Shaping a nanobody against a putative pterin-4-alpha-carbinolamine dehydratase

A helical surface that mixes charged and nonpolar side chains poses a double problem: a binder must shield the greasy atoms from water without burying a charge that has no partner. The site here is such a surface, with its neighbouring loop and strand, on a putative pterin-4-alpha-carbinolamine dehydratase from Nonomuraea. All structures and binding changes are computational predictions, not measurements.

Target sequence: MWTQHDNEIRRTVEAPDFLTAIRIVDEIAVEAERLNHHPDIDIRWRKLHLVLTTHDAGGLTDLDYRLAEIIDGIAAKHGA

Starting nanobody: QVQLVESGGGPVEAGGSLRLSCAASGRTDGLFAMAWFRQAPGKEREFLSVLYWSLGLTSIADSVKGRFTMSRDPAKITVYLQMNGLKPEDTAVYYCAAKDTVSASNYRRVSPDYDWGQGTQVTVSS

Predicted starting complex, target first:
Amino acid sequence: MWTQHDNEIRRTVEAPDFLTAIRIVDEIAVEAERLNHHPDIDIRWRKLHLVLTTHDAGGLTDLDYRLAEIIDGIAAKHGA
Amino acid sequence: QVQLVESGGGPVEAGGSLRLSCAASGRTDGLFAMAWFRQAPGKEREFLSVLYWSLGLTSIADSVKGRFTMSRDPAKITVYLQMNGLKPEDTAVYYCAAKDTVSASNYRRVSPDYDWGQGTQVTVSS
């Protein structure tokens, strides 16, 4: 589901429809603000292309994996 | 608290292989990550590998990449460290660690958020 590259992890979330994709983004945003750690989000209709990295660390940290776990939970809640 | 029991250490000849195991018990709901560290005499603990439990993703330190791999058995709540091509400089006490909290720390550093096992000795002879 998440793929690991040298300095980042990536996932594509496919929602049932566009409105649900936006709801997923809104819920991710709440959690990202709470952690003060934010993904790159590219919205293509009902597909969300997500990228996580920690720029200050020059790569991946526990925060990236923590937020990935949270995103998986949000996606699962919405049938994605 | 999570209780961690390492096993599989011992003496091994250079070029040999060992598989370390670490079984987790106690309060394991909410487990975030399990990791392997090692400590050679007179040195600080060195990060080797981490497995993020719910994701199944692993990361491994550059110094042992290609020789060491980490895996898990979810049913036994157990992680493994497969060590191949062992060298005398791999001689150390190997520690299993686990945590259920997130920190801003780089996963390659010792963190106070970890629960630690007692360690298992690996001794690589020339």
């Amino acid at each position: 589901m998440w793929t690991q590259h040298d300095n980042e992890i990536r996932r594509t979330v496919e929602a049932p429809d566009f409105l649900t994709a936006i709801r997923i983004v809104d819920e991710i945003a709440v959690e990202a603000e709470r952690l003060n750690h934010h993904p790159d989000i590219d919205i293509r209709w009902r597909k969300l292309h997500l990228v996580l990295t920690t720029h200050d660390a020059g790569g991946l940290t526990d925060l990236d994996y923590r937020l990935a776990e949270i995103i998986d939970g949000i996606a699962a809640k919405h049938g994605a | 608290q999570v209780q961690l029991v390492e096993s599989g250490g011992g003496p091994v000849e250079a070029g040999g292989s060992l598989r370390l195991s670490c079984a987790a018990s106690g309060r394991t709901d909410g487990l975030f990550a399990m990791a392997w560290f090692r400590q050679a005499p007179g040195k600080e603990r060195e990060f080797l590998s981490v497995l993020y439990w719910s994701l199944g993703l692993t990361s491994i330190a550059d110094s042992v990449k290609g020789r060491f791999t980490m895996s898990r058995d979810p049913a036994k709540i157990t992680v493994y460290l497969q060590m191949n091509g062992l060298k005398p400089e791999d001689t150390a006490v190997y520690y299993c660690a686990a945590k259920d909290t997130v920190s801003a720390s780089n996963y390659r550093r010792v963190s106070p958020d970890y629960d630690w096992g007692q360690g298992t000795q690996v001794t690589v002879s020339s």

Numbering runs sequentially along each chain and follows no antibody scheme. At the start, the nanobody's Phe32 in CDR1 and Tyr52, Ser54, Leu55 and Leu57 in CDR2 cover the target helix from Asp62 to Glu69. Its Thr58 backbone hydrogen-bonds to target Gln4, while CDR3 contributes Lys99, Val102 and Tyr107. Each candidate is built on, and compared with, the best design so far, called the parent sequence. Mutations are always in the nanobody.

1. Y52I and S103N replace a tyrosine that hydrogen-bonds to target Asp62 and packs against it and Tyr65, and a serine that grazes Asp62 and Leu63. The pair is predicted to weaken binding greatly. Ile52 keeps only the Tyr65 contact, Asn103 remains marginal, and the nanobody's Phe32 loses target Arg66. The missing tyrosine hydroxyl is a likely cause.

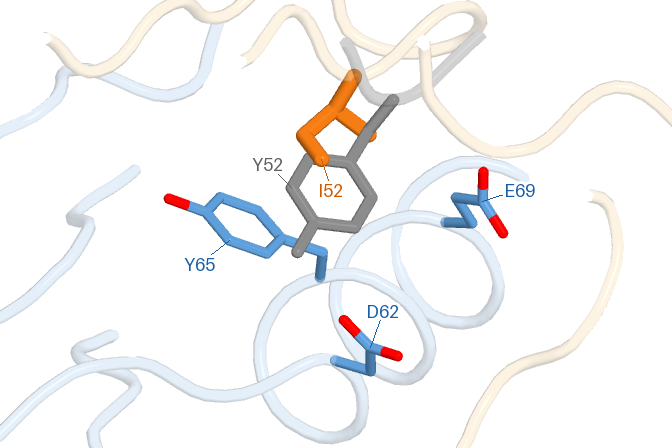
Y52I beside target Asp62, Tyr65 and Glu69, with the old side chain gray, the new one orange and target residues blue. Only one of the repeated predictions is pictured each time, with dashes for its possible hydrogen bonds; the text follows the consensus of the predictions, so the two can differ.

2. The next candidate combines F32Y, Y52R, S54E and N106F. Phe32 lies against target Asp62, Tyr65 and Arg66, Tyr52 and Ser54 hydrogen-bond to Asp62 and Glu69 respectively, and Asn106 has no steady partner. Expected affinity falls sharply, and no reliable pose emerges. Glu54 could repel target Glu69, though both aromatic positions also change.

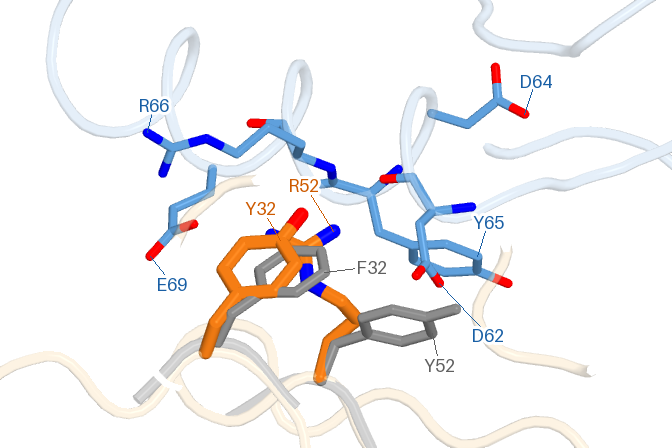
F32Y and Y52R overlaid on the parent's pose, near target Asp62, Tyr65, Arg66 and Glu69.

3. L55V, L57F, K99R and Y107F alter both leucines on target Tyr65 (Leu55 also reaches Ala68), the lysine salt-bridged to Asp62 and the tyrosine on Thr61. Binding is predicted to be much weaker, with the nanobody's placement uncertain. Each swap keeps its chemical class, so shape may matter here as well as chemistry.

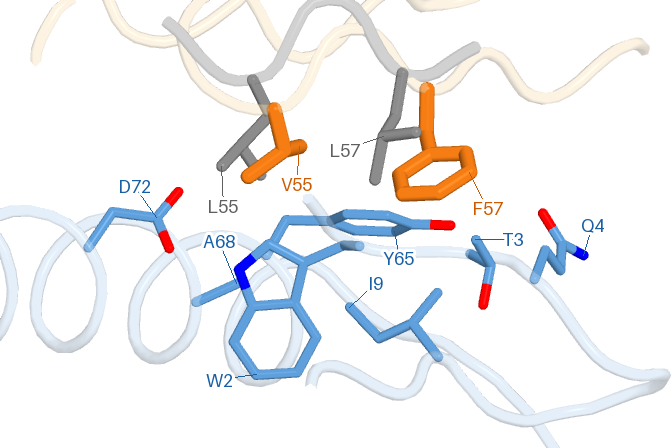
L55V and L57F among target Trp2, Gln4, Ile9, Tyr65 and Ala68.

4. S54D, L55I, K99A and S105N change the residues meeting target Glu69, Tyr65 with Ala68, and Asp62, plus a serine skimming Thr61 and Asp62. They are expected to reduce affinity severely. No dependable complex is modelled, but adding an acid near Glu69 while deleting the counter-charge to Asp62 is plausibly costly.

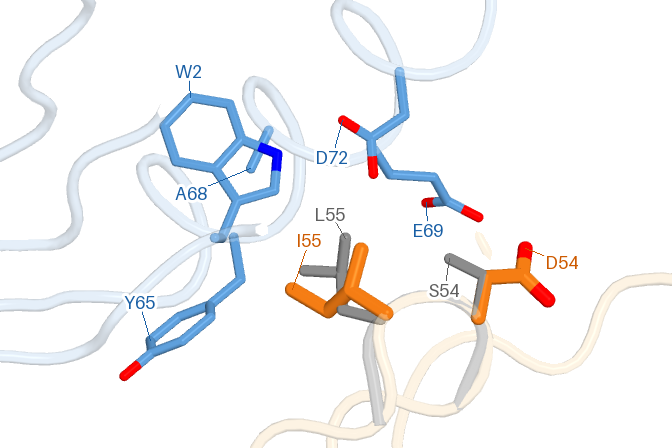
L55I and S54D overlaid on the parent's pose, near target Tyr65, Ala68 and Glu69.

5. Y52T and S54T put threonine in place of the hydrogen-bond partners of target Asp62 and Glu69. A large loss of affinity is predicted, and the docking becomes unclear. Both positions retain a hydroxyl, but Thr52 is probably too short to reach Asp62 or cover Tyr65.

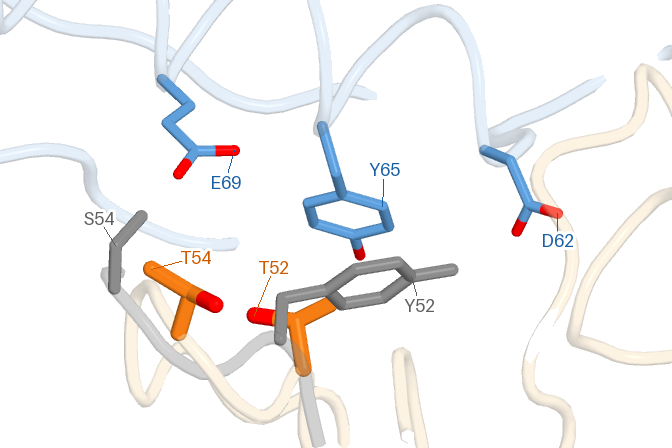
Y52T and S54T with target Asp62, Tyr65 and Glu69.

6. F32D, L57D, K99Y and V102Q act on the contacts with target Asp62, Tyr65 and Arg66, including the salt bridge and Val102's packing on Leu63 and Arg66. This set is predicted to weaken binding drastically and yields no trustworthy pose. Carboxylates are costly to bury and likely suit this already acidic surface poorly.

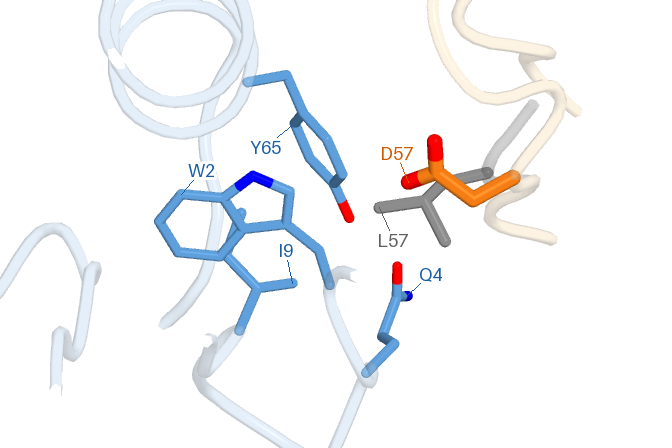
L57D overlaid on the parent's pose, near target Trp2, Gln4, Ile9 and Tyr65.

7. F32Y adds a hydroxyl to the ring on target Asp62, Tyr65 and Arg66, while L55R charges the position on Tyr65 and Ala68. Predicted binding is far weaker, with no settled orientation. Either mutation may force polar atoms into a space suited to hydrocarbon.

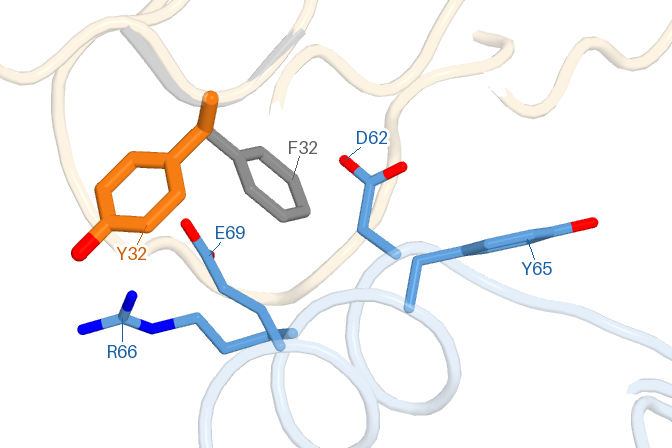
F32Y overlaid on the parent's pose, beside target Asp62, Tyr65, Arg66 and Glu69.

8. D29E in CDR1 accompanies V102P, N106P and D113P in CDR3. Only Val102 has steady contacts, with target Leu63 and Arg66. The mutations are expected to enhance affinity, and all four enter the parent sequence. Pro102 packs on Arg66 alone and the others still lack stable partners, so contacts do not explain the gain. Prolines restrict the backbone and may help preorganize CDR3.

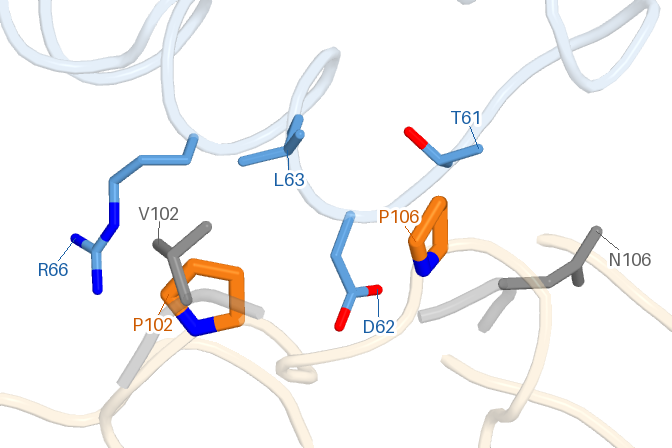
V102P and N106P near target Thr61, Asp62, Leu63 and Arg66.

9. L55S shrinks the leucine on target Tyr65 and Ala68, and D100I replaces an aspartate without a lasting contact. Affinity is expected to drop steeply, and no convincing pose is found. Serine probably leaves the nonpolar patch uncovered, although Ile100 could also disturb CDR3.

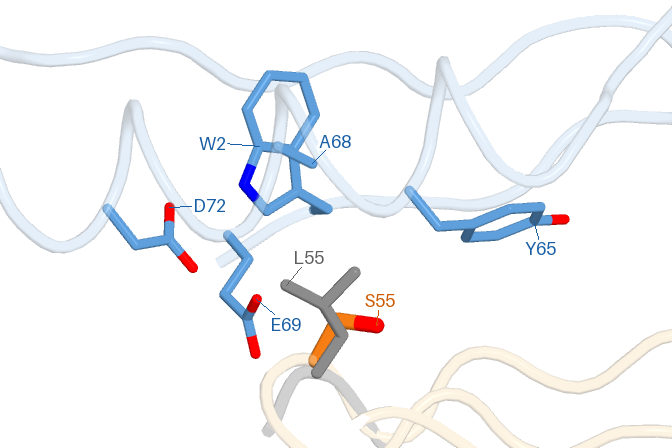
L55S overlaid on the parent's pose, near target Tyr65, Ala68 and Glu69.

10. S103L and P106I place branched hydrocarbons at two CDR3 positions that make no steady target contact in this parent. The candidate is predicted to weaken binding. Ile106 now packs on target Leu35 and Arg66, and Leu103 brushes Arg66, but the nanobody's Pro102 loses that arginine. The new packing seems to come at the expense of the loop's earlier arrangement.

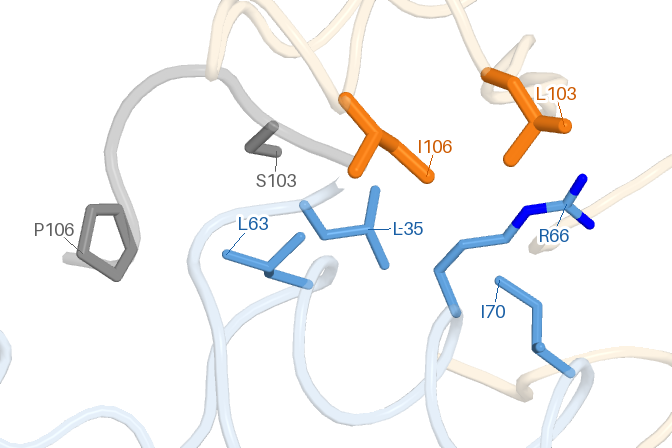
P106I and S103L near target Leu35, Leu63, Arg66 and Ile70, with the parent overlaid on the new pose.

11. S54K replaces the serine that hydrogen-bonds to and packs on target Glu69, and P112G a proline with no regular partner. Stronger binding is predicted, and both mutations are carried forward. Lys54 packs on Glu69 without a hydrogen bond or salt bridge, while Gly112 makes no steady contact. General charge attraction may help, as may a freer CDR3 base, but the two cannot be separated.

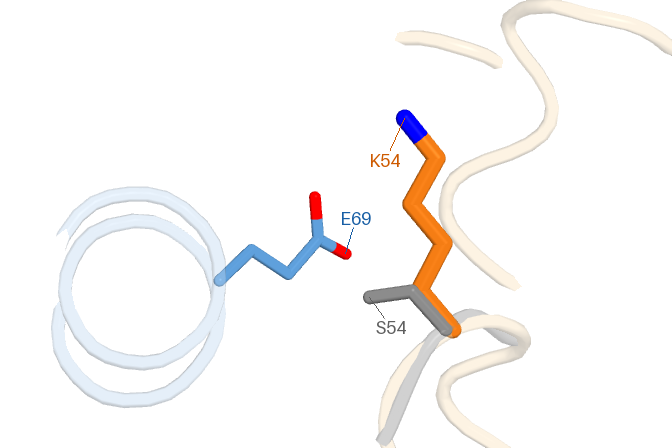
S54K next to target Glu69.

12. This candidate carries Y52W, L55I, S103K and P106W. In the new parent, Tyr52 and Ser103 hydrogen-bond to target Asp62, Leu55 covers Tyr65, Ala68 and Glu69, and Pro106 grazes Thr54, Ala57 and Thr61. The mutations are expected to reduce affinity greatly. Trp52 still bonds to Asp62 and Ile55 keeps its neighbours, but Lys103 and Trp106 find no stable partners. The pose shifts, perhaps to fit the added bulk, breaking backbone hydrogen bonds from Thr58 to target Gln4 and from Asp100 to target Arg66.

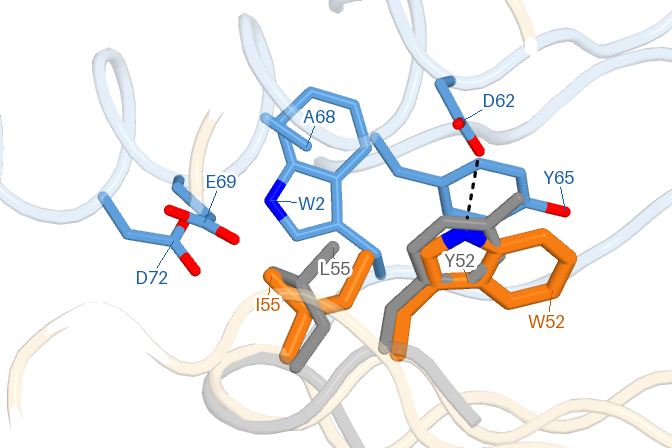
L55I and Y52W against target Asp62, Tyr65, Ala68 and Glu69.

13. A104T changes an alanine with no steady contact, and R109K an arginine that hydrogen-bonds to the backbone of target Leu60. Predicted affinity is essentially unchanged, so the parent sequence stays. Thr104 gains no partner, and Lys109 only skims target Ala57, Leu60 and Asp62, suggesting that the arginine's bond contributes little.

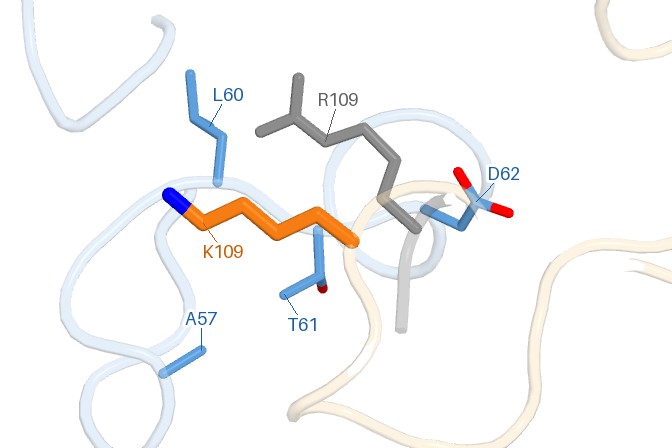
R109K near target Ala57, Leu60, Thr61 and Asp62.

14. F32H and Y52W exchange both rings over target Asp62 and Tyr65, where Phe32 also meets Arg66 and Glu69. Binding is predicted to weaken sharply, leaving the pose unresolved. Aromaticity alone appears insufficient, as histidine is more polar than phenylalanine and tryptophan bulkier than tyrosine.

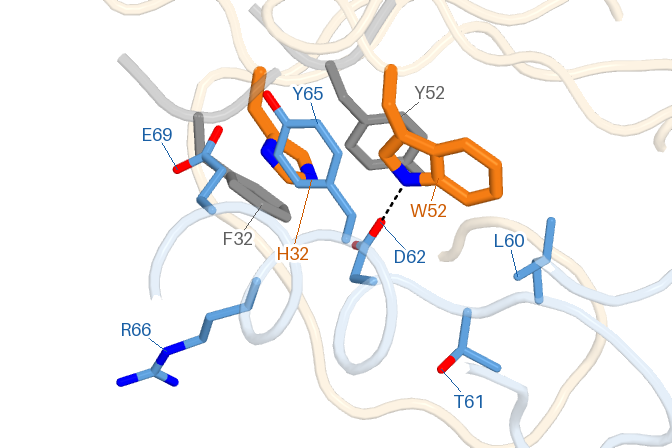
F32H and Y52W near target Asp62, Tyr65, Arg66 and Glu69.

15. L55A trims the leucine on target Tyr65, Ala68 and Glu69, and R109P removes the hydrogen bond to Leu60. A major reduction in affinity is expected, with no credible docking. Since candidate 13 tolerates losing that bond, lost leucine packing or backbone strain from the proline is the likelier cause.

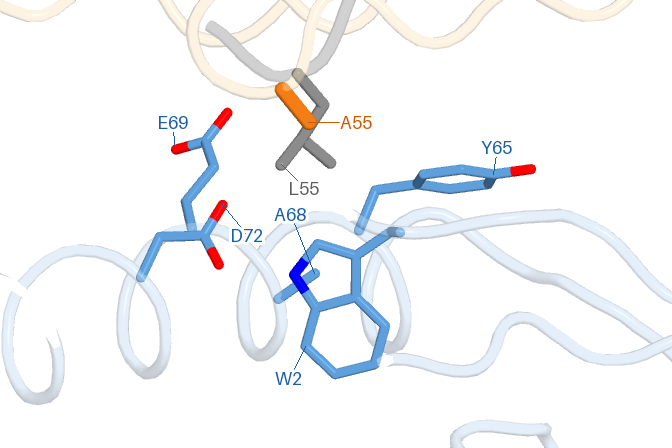
L55A facing target Trp2, Tyr65, Ala68 and Glu69.

16. T101S, P102T, Y107D and R109F rework CDR3. Thr101 brushes target Arg66, Pro102 packs on Asp62 and Arg66, Tyr107 rests on Asp56 and Ala57 and bonds to the Asp56 backbone, and Arg109 bonds to Leu60. Binding is predicted to stay about level, and the parent is retained. Thr102 loses contact, Asp107 and Phe109 touch only lightly, and the backbone bonds of Asp100 and Ser103 disappear. New packing may compensate: Ser101 and Ala104 meet target Arg66, Pro106 meets Leu63, and Leu57 meets Gln4.

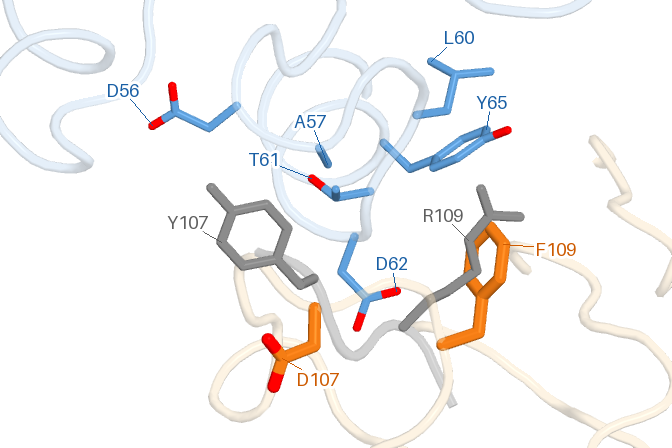
R109F and Y107D near target Asp56, Ala57, Leu60 and Asp62.

17. F32I removes the ring spanning target Asp62, Tyr65, Arg66 and Glu69, while S103Q lengthens the serine that bonds to Asp62 through both backbone and side chain. The expected loss of affinity is large, and the binding mode is uncertain. Isoleucine may lack the necessary flat face, and glutamine may crowd Asp62.

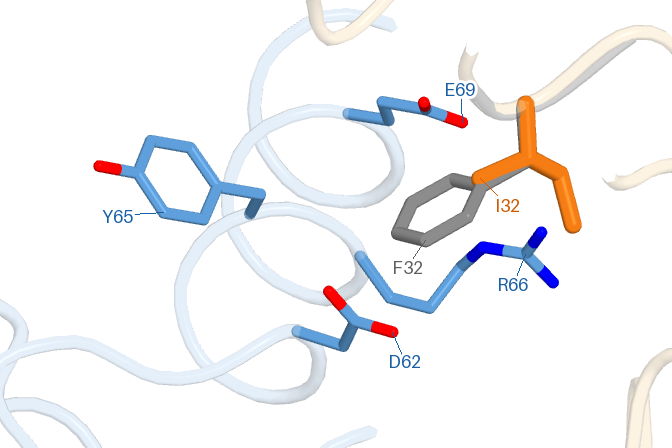
F32I overlaid on the parent's pose, beside target Asp62, Tyr65, Arg66 and Glu69.

18. K54R, Y107N, R109Y and P113Y replace the lysine on target Glu69, the partners of the Asp56 and Leu60 backbones, and a proline with no steady contact. Together they are expected to reduce affinity. Arg54 gains a salt bridge to Glu69 but approaches the like charge of target Arg66, whose bond to the nanobody's Asp100 is lost. Asn107 just reaches Asp62, and neither new tyrosine engages. Repulsion and a looser CDR3 may outweigh the bridge.

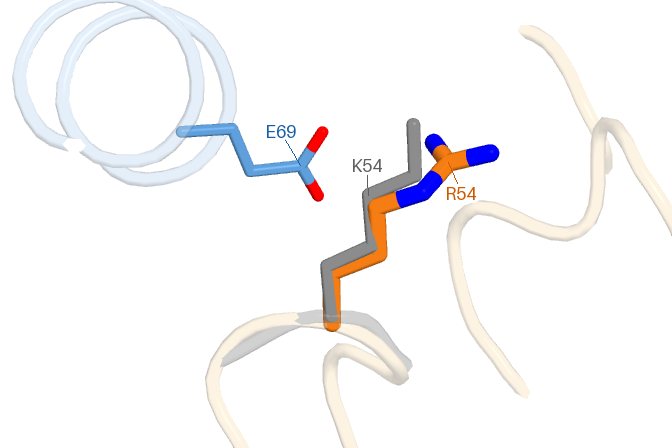
K54R next to target Glu69.

19. T101E, A104T, R108D and R109K alter the threonine grazing target Arg66, two residues without steady partners, and the arginine bonded to Leu60. The candidate is predicted to strengthen binding, and all four mutations are kept. Glu101 still only grazes Arg66, Thr104 and Asp108 make no steady contact, and Lys109 lightly touches target Ala57 and Leu60 through Asp62. A104T and R109K together were neutral in candidate 13, which points toward the new acids, though the contacts offer no clear explanation.

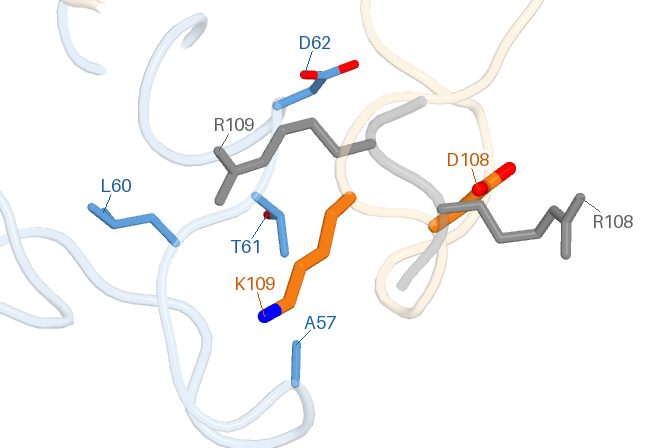
R109K and R108D near target Ala57, Leu60, Thr61 and Asp62.

Candidate 19 is the best design overall, with a confidently modelled interface and far stronger predicted binding than the start. It carries D29E, S54K, T101E, V102P, A104T, N106P, R108D, R109K, P112G and D113P.

Final nanobody: QVQLVESGGGPVEAGGSLRLSCAASGRTEGLFAMAWFRQAPGKEREFLSVLYWKLGLTSIADSVKGRFTMSRDPAKITVYLQMNGLKPEDTAVYYCAAKDEPSTSPYDKVSGPYDWGQGTQVTVSS

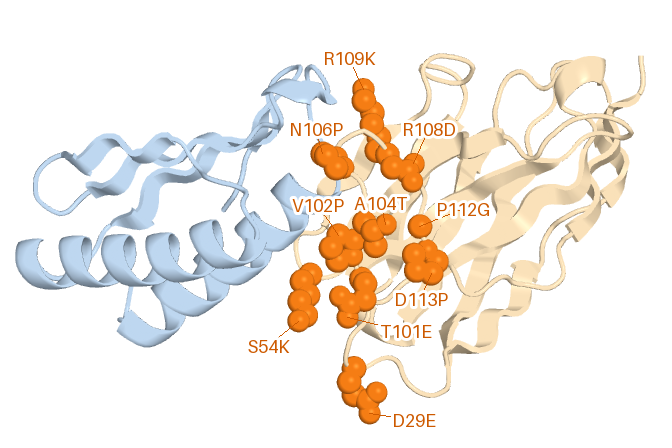
The final complex, with the target pale blue, the nanobody pale orange and side chains that differ from the start as orange spheres.

The predictions favor a close-fitting cover over target Tyr65: a nonpolar ring at nanobody position 32, tyrosine at 52 and leucine at 55. Every large predicted loss involves one of these three, though always alongside another mutation. Leu57 on Tyr65 and Lys99 on Asp62 also persist, but their own importance is less certain because they change only together with that trio.

Around this core, the modelled interface supplies target Asp62 with the Tyr52 hydroxyl, the Lys99 charge and the Ser103 backbone. Backbone bonds also link Thr58 to target Gln4 and Asp100 to target Arg66. Lysine suits position 54 beside Glu69, while CDR3 accommodates prolines at 102, 106 and 113 and varied side chains at 107 and 109. The predictions argue against reshaping the core, even conservatively, against acids facing Glu69 or Tyr65, and against bulky residues at 103 and 106.